Interviewer: The target is tRNA-specific adenosine deaminase from Dialister.

Target sequence: MTDTEYMQIALDEAQKAYHEGEIPIGAVLVYKDIILAADHNRCEATFDPTSHAEVNVIRAASHFLSKWRLTDTRLYVTIEPCPMCAGAIMNARIPHLIYGAANPLYGGIDSCFHIGEGMANHTLDITSGILKEKCQTLMDDFFIHRRK

Starting binder: DRRRRARARRDRDDESQAELIAEILKAAGPLAERTKDPGRRRAYKSFAEIQLKVYPFDPELRELAEKILRA

Structure prediction before any mutation:
Amino acid sequence: MTDTEYMQIALDEAQKAYHEGEIPIGAVLVYKDIILAADHNRCEATFDPTSHAEVNVIRAASHFLSKWRLTDTRLYVTIEPCPMCAGAIMNARIPHLIYGAANPLYGGIDSCFHIGEGMANHTLDITSGILKEKCQTLMDDFFIHRRK
Amino acid sequence: DRRRRARARRDRDDESQAELIAEILKAAGPLAERTKDPGRRRAYKSFAEIQLKVYPFDPELRELAEKILRA
Repeated sequence: MTDTEYMQIALDEAQKAYHEGEIPIGAVLVYKDIILAADHNRCEATFDPTSHAEVNVIRAASHFLSKWRLTDTRLYVTIEPCPMCAGAIMNARIPHLIYGAANPLYGGIDSCFHIGEGMANHTLDITSGILKEKCQTLMDDFFIHRRK
Repeated sequence: DRRRRARARRDRDDESQAELIAEILKAAGPLAERTKDPGRRRAYKSFAEIQLKVYPFDPELRELAEKILRA
């Protein structure tokens, strides 16, 4: 599978979140070309402000592997991680982050903060812009409908 | 030609990955039944569901995944 194909699976999760009334962000965690977890934002359904797509796939993959250091993994997420999720990614030792669209209001990687740069315990390789327009359109559509 | 070889190589890579996933699912079945950790059981079931979506036409993967989902 290519980065675009993995991101499309993350985007399909984001579309489920959209239809569930959740902020439409989806994520996929890949270990050695095997998808270990795919999930989306569930903050409303679970009454949990930390139930972001990234945290959900990190937890699922950690349970599957029975460990909390997720080396040899790639994390695909439709929207730039917020500071909380950026910190979780770093703490999990995930070496590769791939995201779709920027998060200009809350982005922890490049928009508002630069989490993953200068951290003593881990180096994060970042790729952005994969399916950017589709990821952004889904977010824009969700917030347009909420402003009515 | 190159397009045919590239497609044949991709099909072979997918077949090899499906074989590895089948071995993982065979190992995961007993673990999903025996684990005392609900988080691990959910993770195994989630993994099985993902493989059914990624490989919808593989009857061995379907059987192995469905066994885990019934655990």

All structures and outcomes here are computed predictions, and real binding may differ.

How would you summarise the effect of binder mutations I24V and I50W?

Designer: Predicted binding is reduced. In the starting design, our parent, I24 on the first helix rests against target F64, and I50 on the second meets target I35, A37 and A38. Valine shortens one side chain, while tryptophan may crowd the other site. The variant has no reliable bound position, so its contacts are unknown.

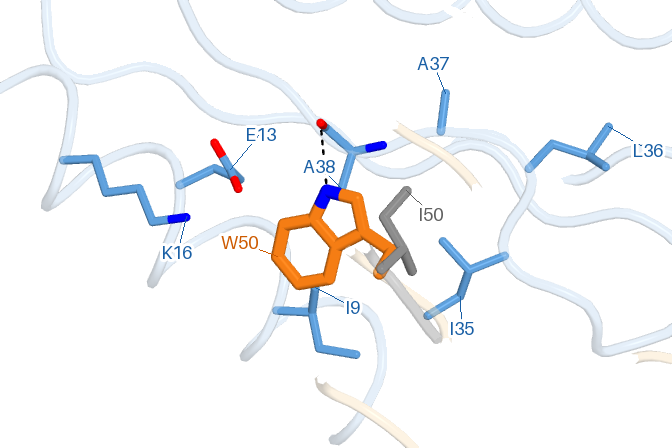
Binder I50W near target I35, A37 and A38, with the old side chain gray, the new one orange and target residues blue. Dashes in these pictures mark polar contacts in a single prediction; the discussion ignores those that don't recur across predictions.

Interviewer: Does a design with Q17R and F47A retain less affinity than the parent?

Designer: Yes, it is predicted to retain less. Binder Q17 hydrogen-bonds to the backbone of target D33, and binder F47 covers target I34, L36 and F64. Removing the ring plausibly leaves that hydrophobic patch uncovered, but the new complex is uncertain and either mutation could contribute.

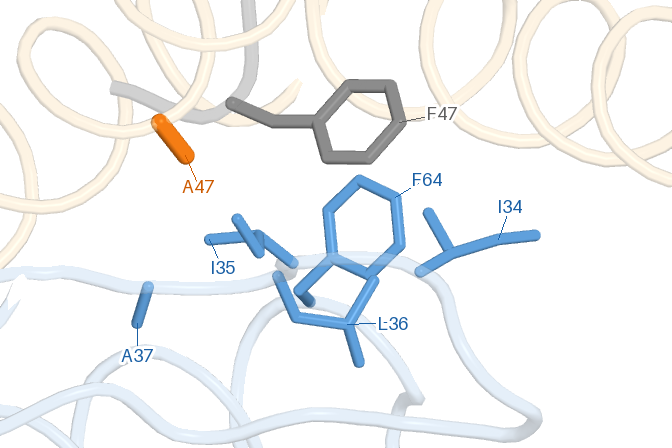
Binder F47A beside target I34, L36 and F64.

Interviewer: Say we put in D37E, A43M and I50E. Gain, loss or no real change?

Designer: A predicted loss. The parent's loop residue D37 grazes target H63, and its A43 sits against target H63 and F64. Methionine may be too long there, while glutamate at binder position 50 brings charge to a nonpolar surface. No dependable complex emerges to check either idea.

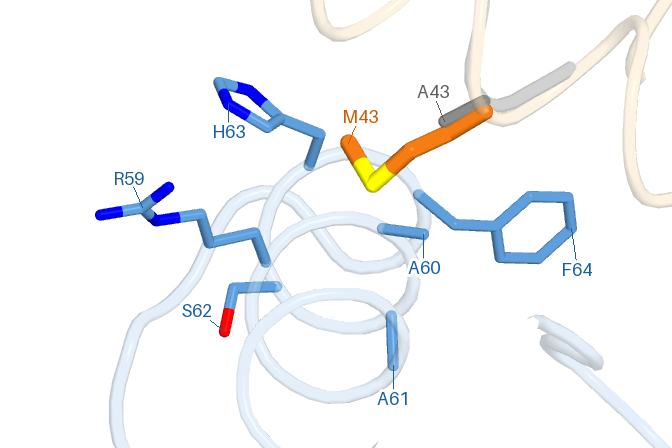
Binder A43M, laid onto the parent's pose, near target A60, H63 and F64.

Interviewer: Is I50Y alone an improvement?

Designer: No, a predicted regression, with no clear placement on the target. Isoleucine fits against target I35, A37 and A38, and I infer that this stretch suits its branched hydrocarbon better than a large ring with a hydroxyl.

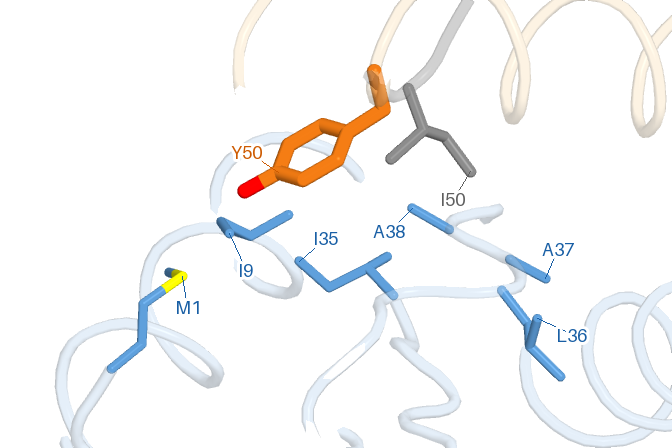
Binder I50Y near target I35, A37 and A38.

Interviewer: Do L20M, I24Y, A43Q and I50T weaken binding?

Designer: Yes, in the prediction, so the starting design remains the parent. All four replace nonpolar contacts, including binder L20 against target I34. Tyrosine and glutamine add bulk near target F64, and threonine makes binder position 50 smaller and more polar. The variant docks ambiguously, and I cannot single out a cause.

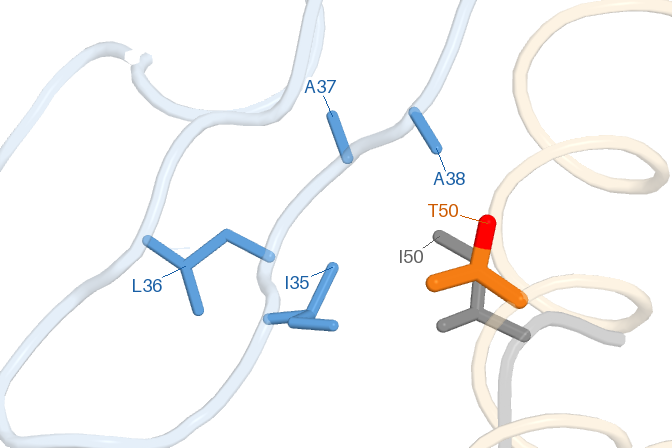
Binder I50T beside target I35, L36, A37 and A38.

Interviewer: Should I worry that A8E, Q17V, K53R and D58N might wreck binding?

Designer: No, they are expected to enhance it, and this becomes the parent. Binder R53 gains a salt bridge with target E13, though it remains near the positive target K16, as lysine does. Binder V17 trades a backbone hydrogen bond for packing against target D33. Binder positions 8 and 58 make no lasting contact either way. Arginine's longer reach may help, but its contribution isn't isolated.

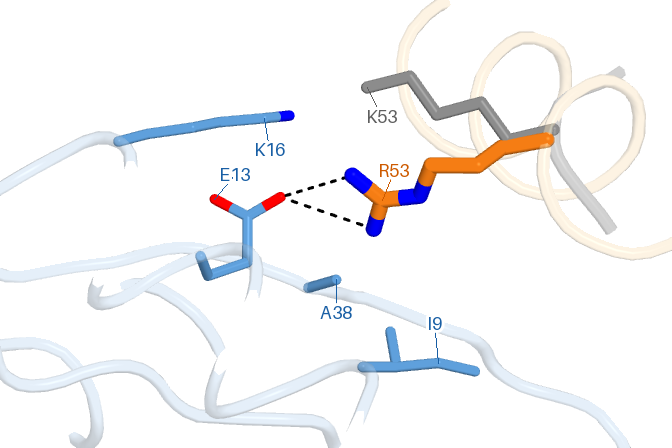
Binder K53R near target E13 and K16.

Interviewer: Sum up what Y44P and I50L do.

Designer: Predicted binding falls sharply, and no convincing complex forms. In the parent, Y44 leans on target F64. Proline lacks the backbone hydrogen a helix needs, so it may distort the binder's second helix. Leucine also branches differently from isoleucine, which could alter the fit around target I35.

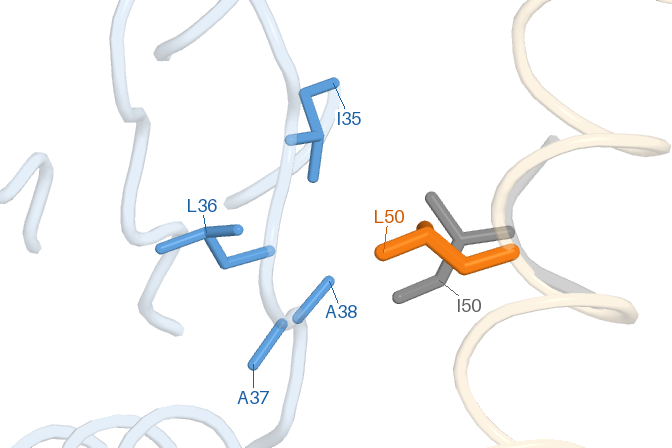
Binder I50L beside target I35, A37 and A38.

Interviewer: Does the G39T and F47I design hold less affinity than the parent?

Designer: Yes, far less, as modelled. Binder G39 only brushes target H63, whereas binder F47 lies on the hydrophobic patch. Isoleucine is hydrophobic too, but may not replace a broad, flat ring. Threonine could also interfere, and the variant's placement is too uncertain to tell.

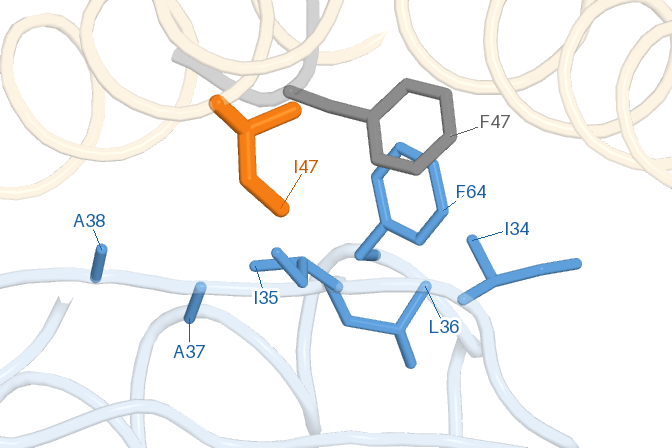
Binder F47I near target I34, L36 and F64.

Interviewer: Suppose we introduce just Q51N. Does binding rise, fall or hold?

Designer: It is predicted to rise, and N51 carries forward. Both amides hydrogen-bond to the backbone of target I35, but asparagine is a carbon shorter. Binder V54 now meets target I35, while binder I21 leaves target I34 and binder I50 leaves target A37. The shorter link may seat the helix more favorably along the target's strand.

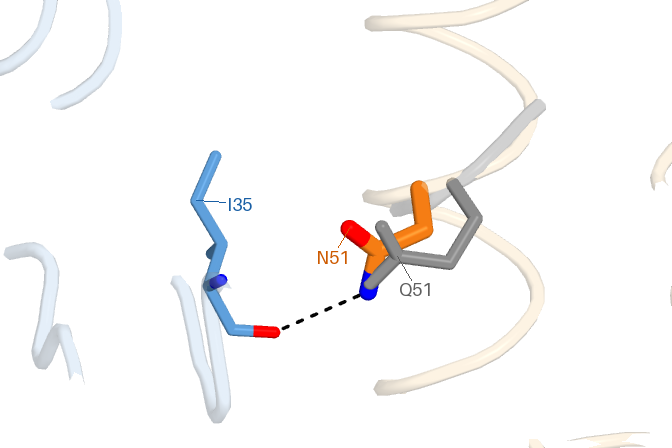
Binder Q51N beside target I35.

Interviewer: Do D11S and S46G represent an improvement?

Designer: Yes, a predicted improvement, and both join the parent. Position 11 is in the binder's first helix and 46 in its second. Neither touches the target consistently before or after, so the contacts don't explain this result.

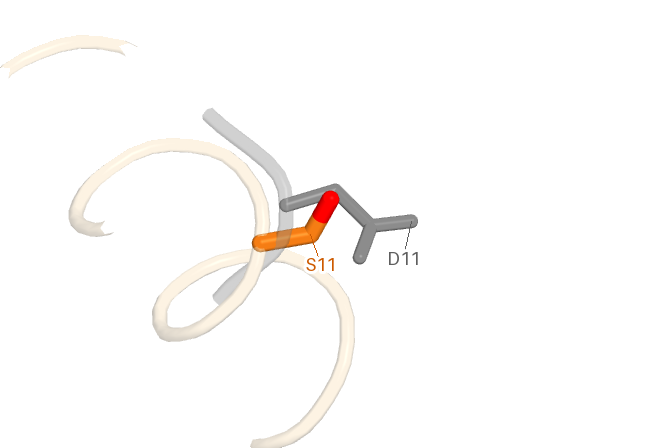
Binder D11S, with no target residue close enough to be drawn.

Interviewer: Do D37H and F47Y weaken binding?

Designer: Yes, predicted binding is much weaker. Binder H37 makes fuller contact with target H63 than aspartate does. Binder Y47 still meets target I34, L36 and F64, but loses the parent's contact with target I35. Burying a hydroxyl among hydrophobic residues can be costly, which makes tyrosine a suspect, though histidine isn't cleared.

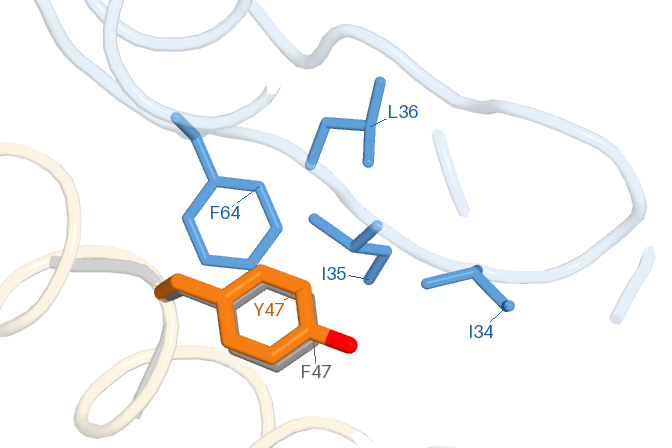
Binder F47Y among target I34, I35, L36 and F64.

Interviewer: I'm wondering whether D1S, R40L and Y44L might wreck binding. Should I worry?

Designer: Yes, binding is predicted to worsen greatly. Binder R40 lies against target H63 and hydrogen-bonds to target S66. Leucine cannot make that bond and only skims target H63 and F64. The salt bridge from binder R53 to target E13 also disappears. Binder L44 still reaches target F64, and binder position 1 stays uninvolved, so the lost polar contacts are a plausible cause.

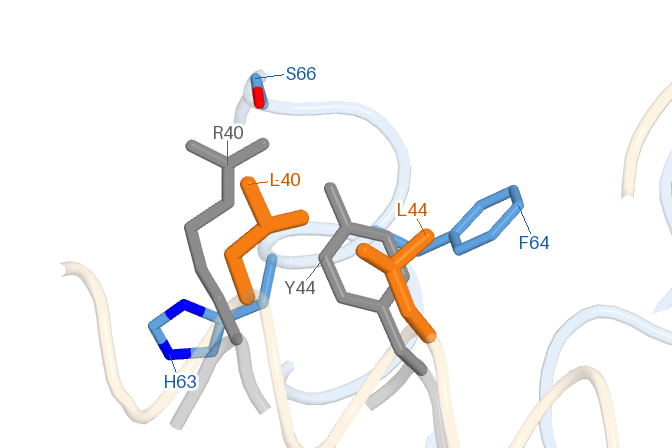
Binder R40L and Y44L near target H63, F64 and S66.

Interviewer: In brief, what is the consequence of R7L, G39F and R41L?

Designer: Enhanced predicted binding, so this is the new parent. Where glycine hardly reaches target H63, binder F39 settles against it, offering a ring to the histidine. That could explain the gain, although binder positions 7 and 41, with no steady contact before or after, also shed positive charge.

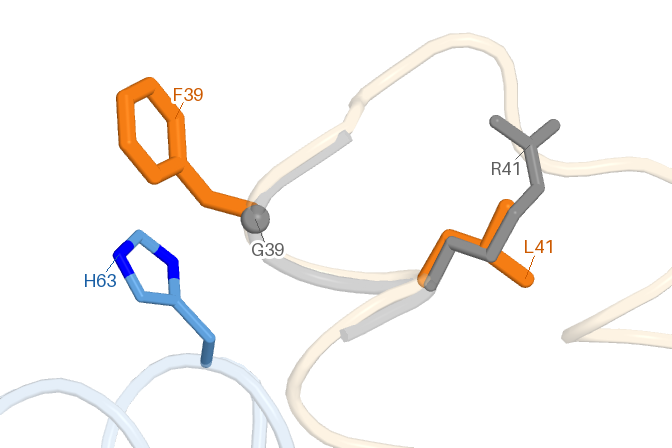
Binder G39F and R41L with target H63.

Interviewer: With F39H, A43L and F47Y, is affinity lower than the parent's?

Designer: Yes, computed affinity is far lower, with no trustworthy bound arrangement. The parent's A43 nestles against target A60, H63 and F64, where leucine may not fit. Tyrosine again brings a hydroxyl to the hydrophobic patch, and histidine offers target H63 a smaller, more polar partner. Any of these could matter.

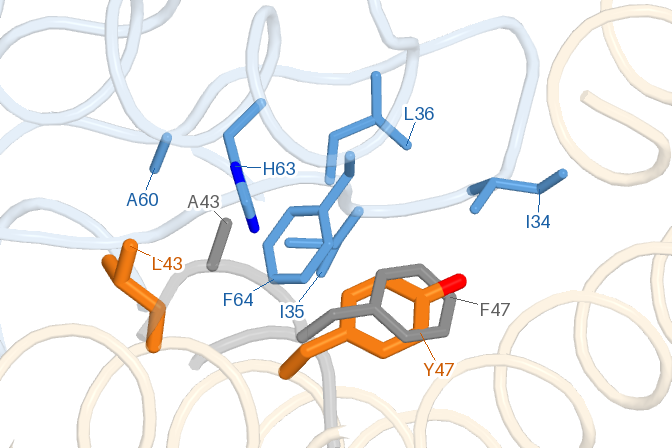
Binder F47Y and A43L near target I34, L36, A60, H63 and F64.

Interviewer: Say we make R3M and Y44L. Gain, loss or neither?

Designer: No real change is predicted, and the parent stays. Binder L44 touches target F64 as tyrosine does, and binder M3 newly joins it while binder I24 loses that contact. Binder L7 picks up target Y31 and I34, and binder E8 gains a backbone hydrogen bond with target K32. Leucine may be tolerated at 44, or these additions may offset a cost.

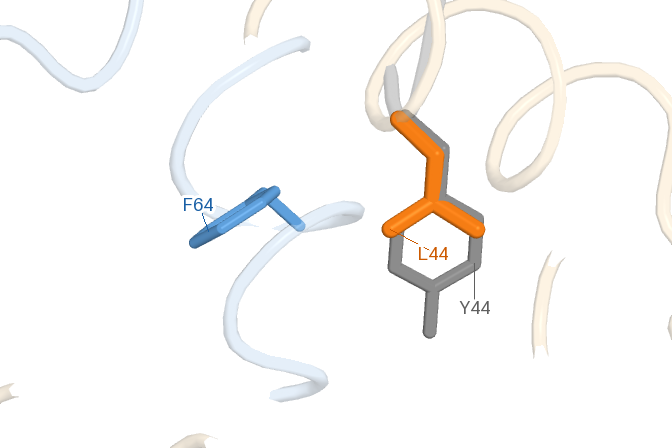
Binder Y44L beside target F64.

Interviewer: Is a design with A43G, F47L and Y55M an improvement?

Designer: No, a large predicted regression, and its position on the target is unresolved. Glycine removes the methyl facing target A60, H63 and F64 and may loosen the helix. Leucine gives up the ring spanning target I34, I35, L36 and F64. The binder's loop residue Y55 only grazes target M1 and D33, so its replacement seems a less likely cause.

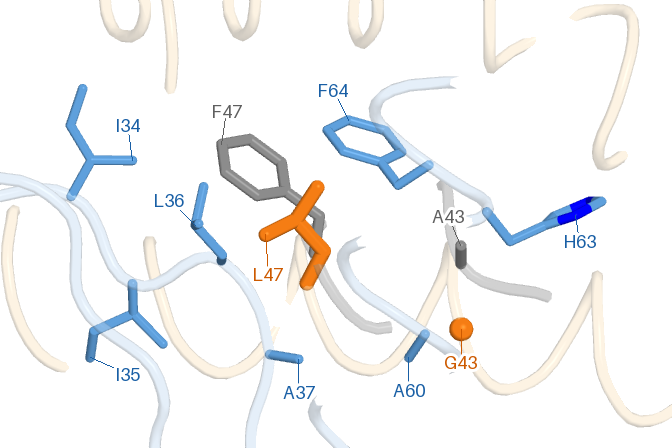
Binder F47L and A43G near target I34, L36, A60, H63 and F64.

Interviewer: Which design comes out best overall?

Designer: The one carrying R7L, A8E, D11S, Q17V, G39F, R41L, S46G, Q51N, K53R and D58N. It is predicted to bind far better than the start, with a confidently modelled interface.

Final sequence: DRRRRALERRSRDDESVAELIAEILKAAGPLAERTKDPFRLRAYKGFAEINLRVYPFNPELRELAEKILRA

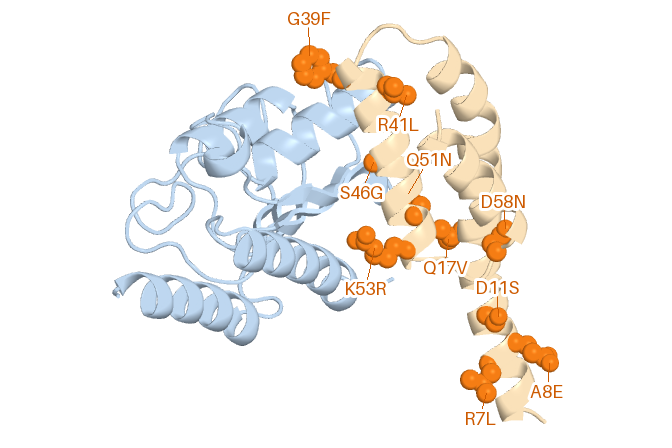
The final complex, with the target pale blue, the binder pale orange and side chains that differ from the start as orange spheres.

Interviewer: What does this target want from a binder?

Designer: The predictions favor a closely fitted hydrophobic face, mostly on the binder's second helix. It places F47 over target I34, I35, L36 and F64, small A43 against target A60, H63 and F64, and I50 against target I35 and A38. Around these, binder F39 meets target H63, binder I24 and Y44 meet target F64, and binder V54 meets target M1 and I35. Binder V17 and L20 cover target D33 and I34.

The favored polar groups are a short amide at binder position 51 for the backbone of target I35, and arginine at binder position 53 for target E13. Binder R40 may be worth keeping, though it is not among the final design's main contacts.

The predictions argue against proline in the second helix, added bulk or glycine at binder position 43, and replacing binder F47 or I50, even with other hydrophobic residues. Of those warnings, only I50Y rests on a single mutation; the rest are inferred from combinations.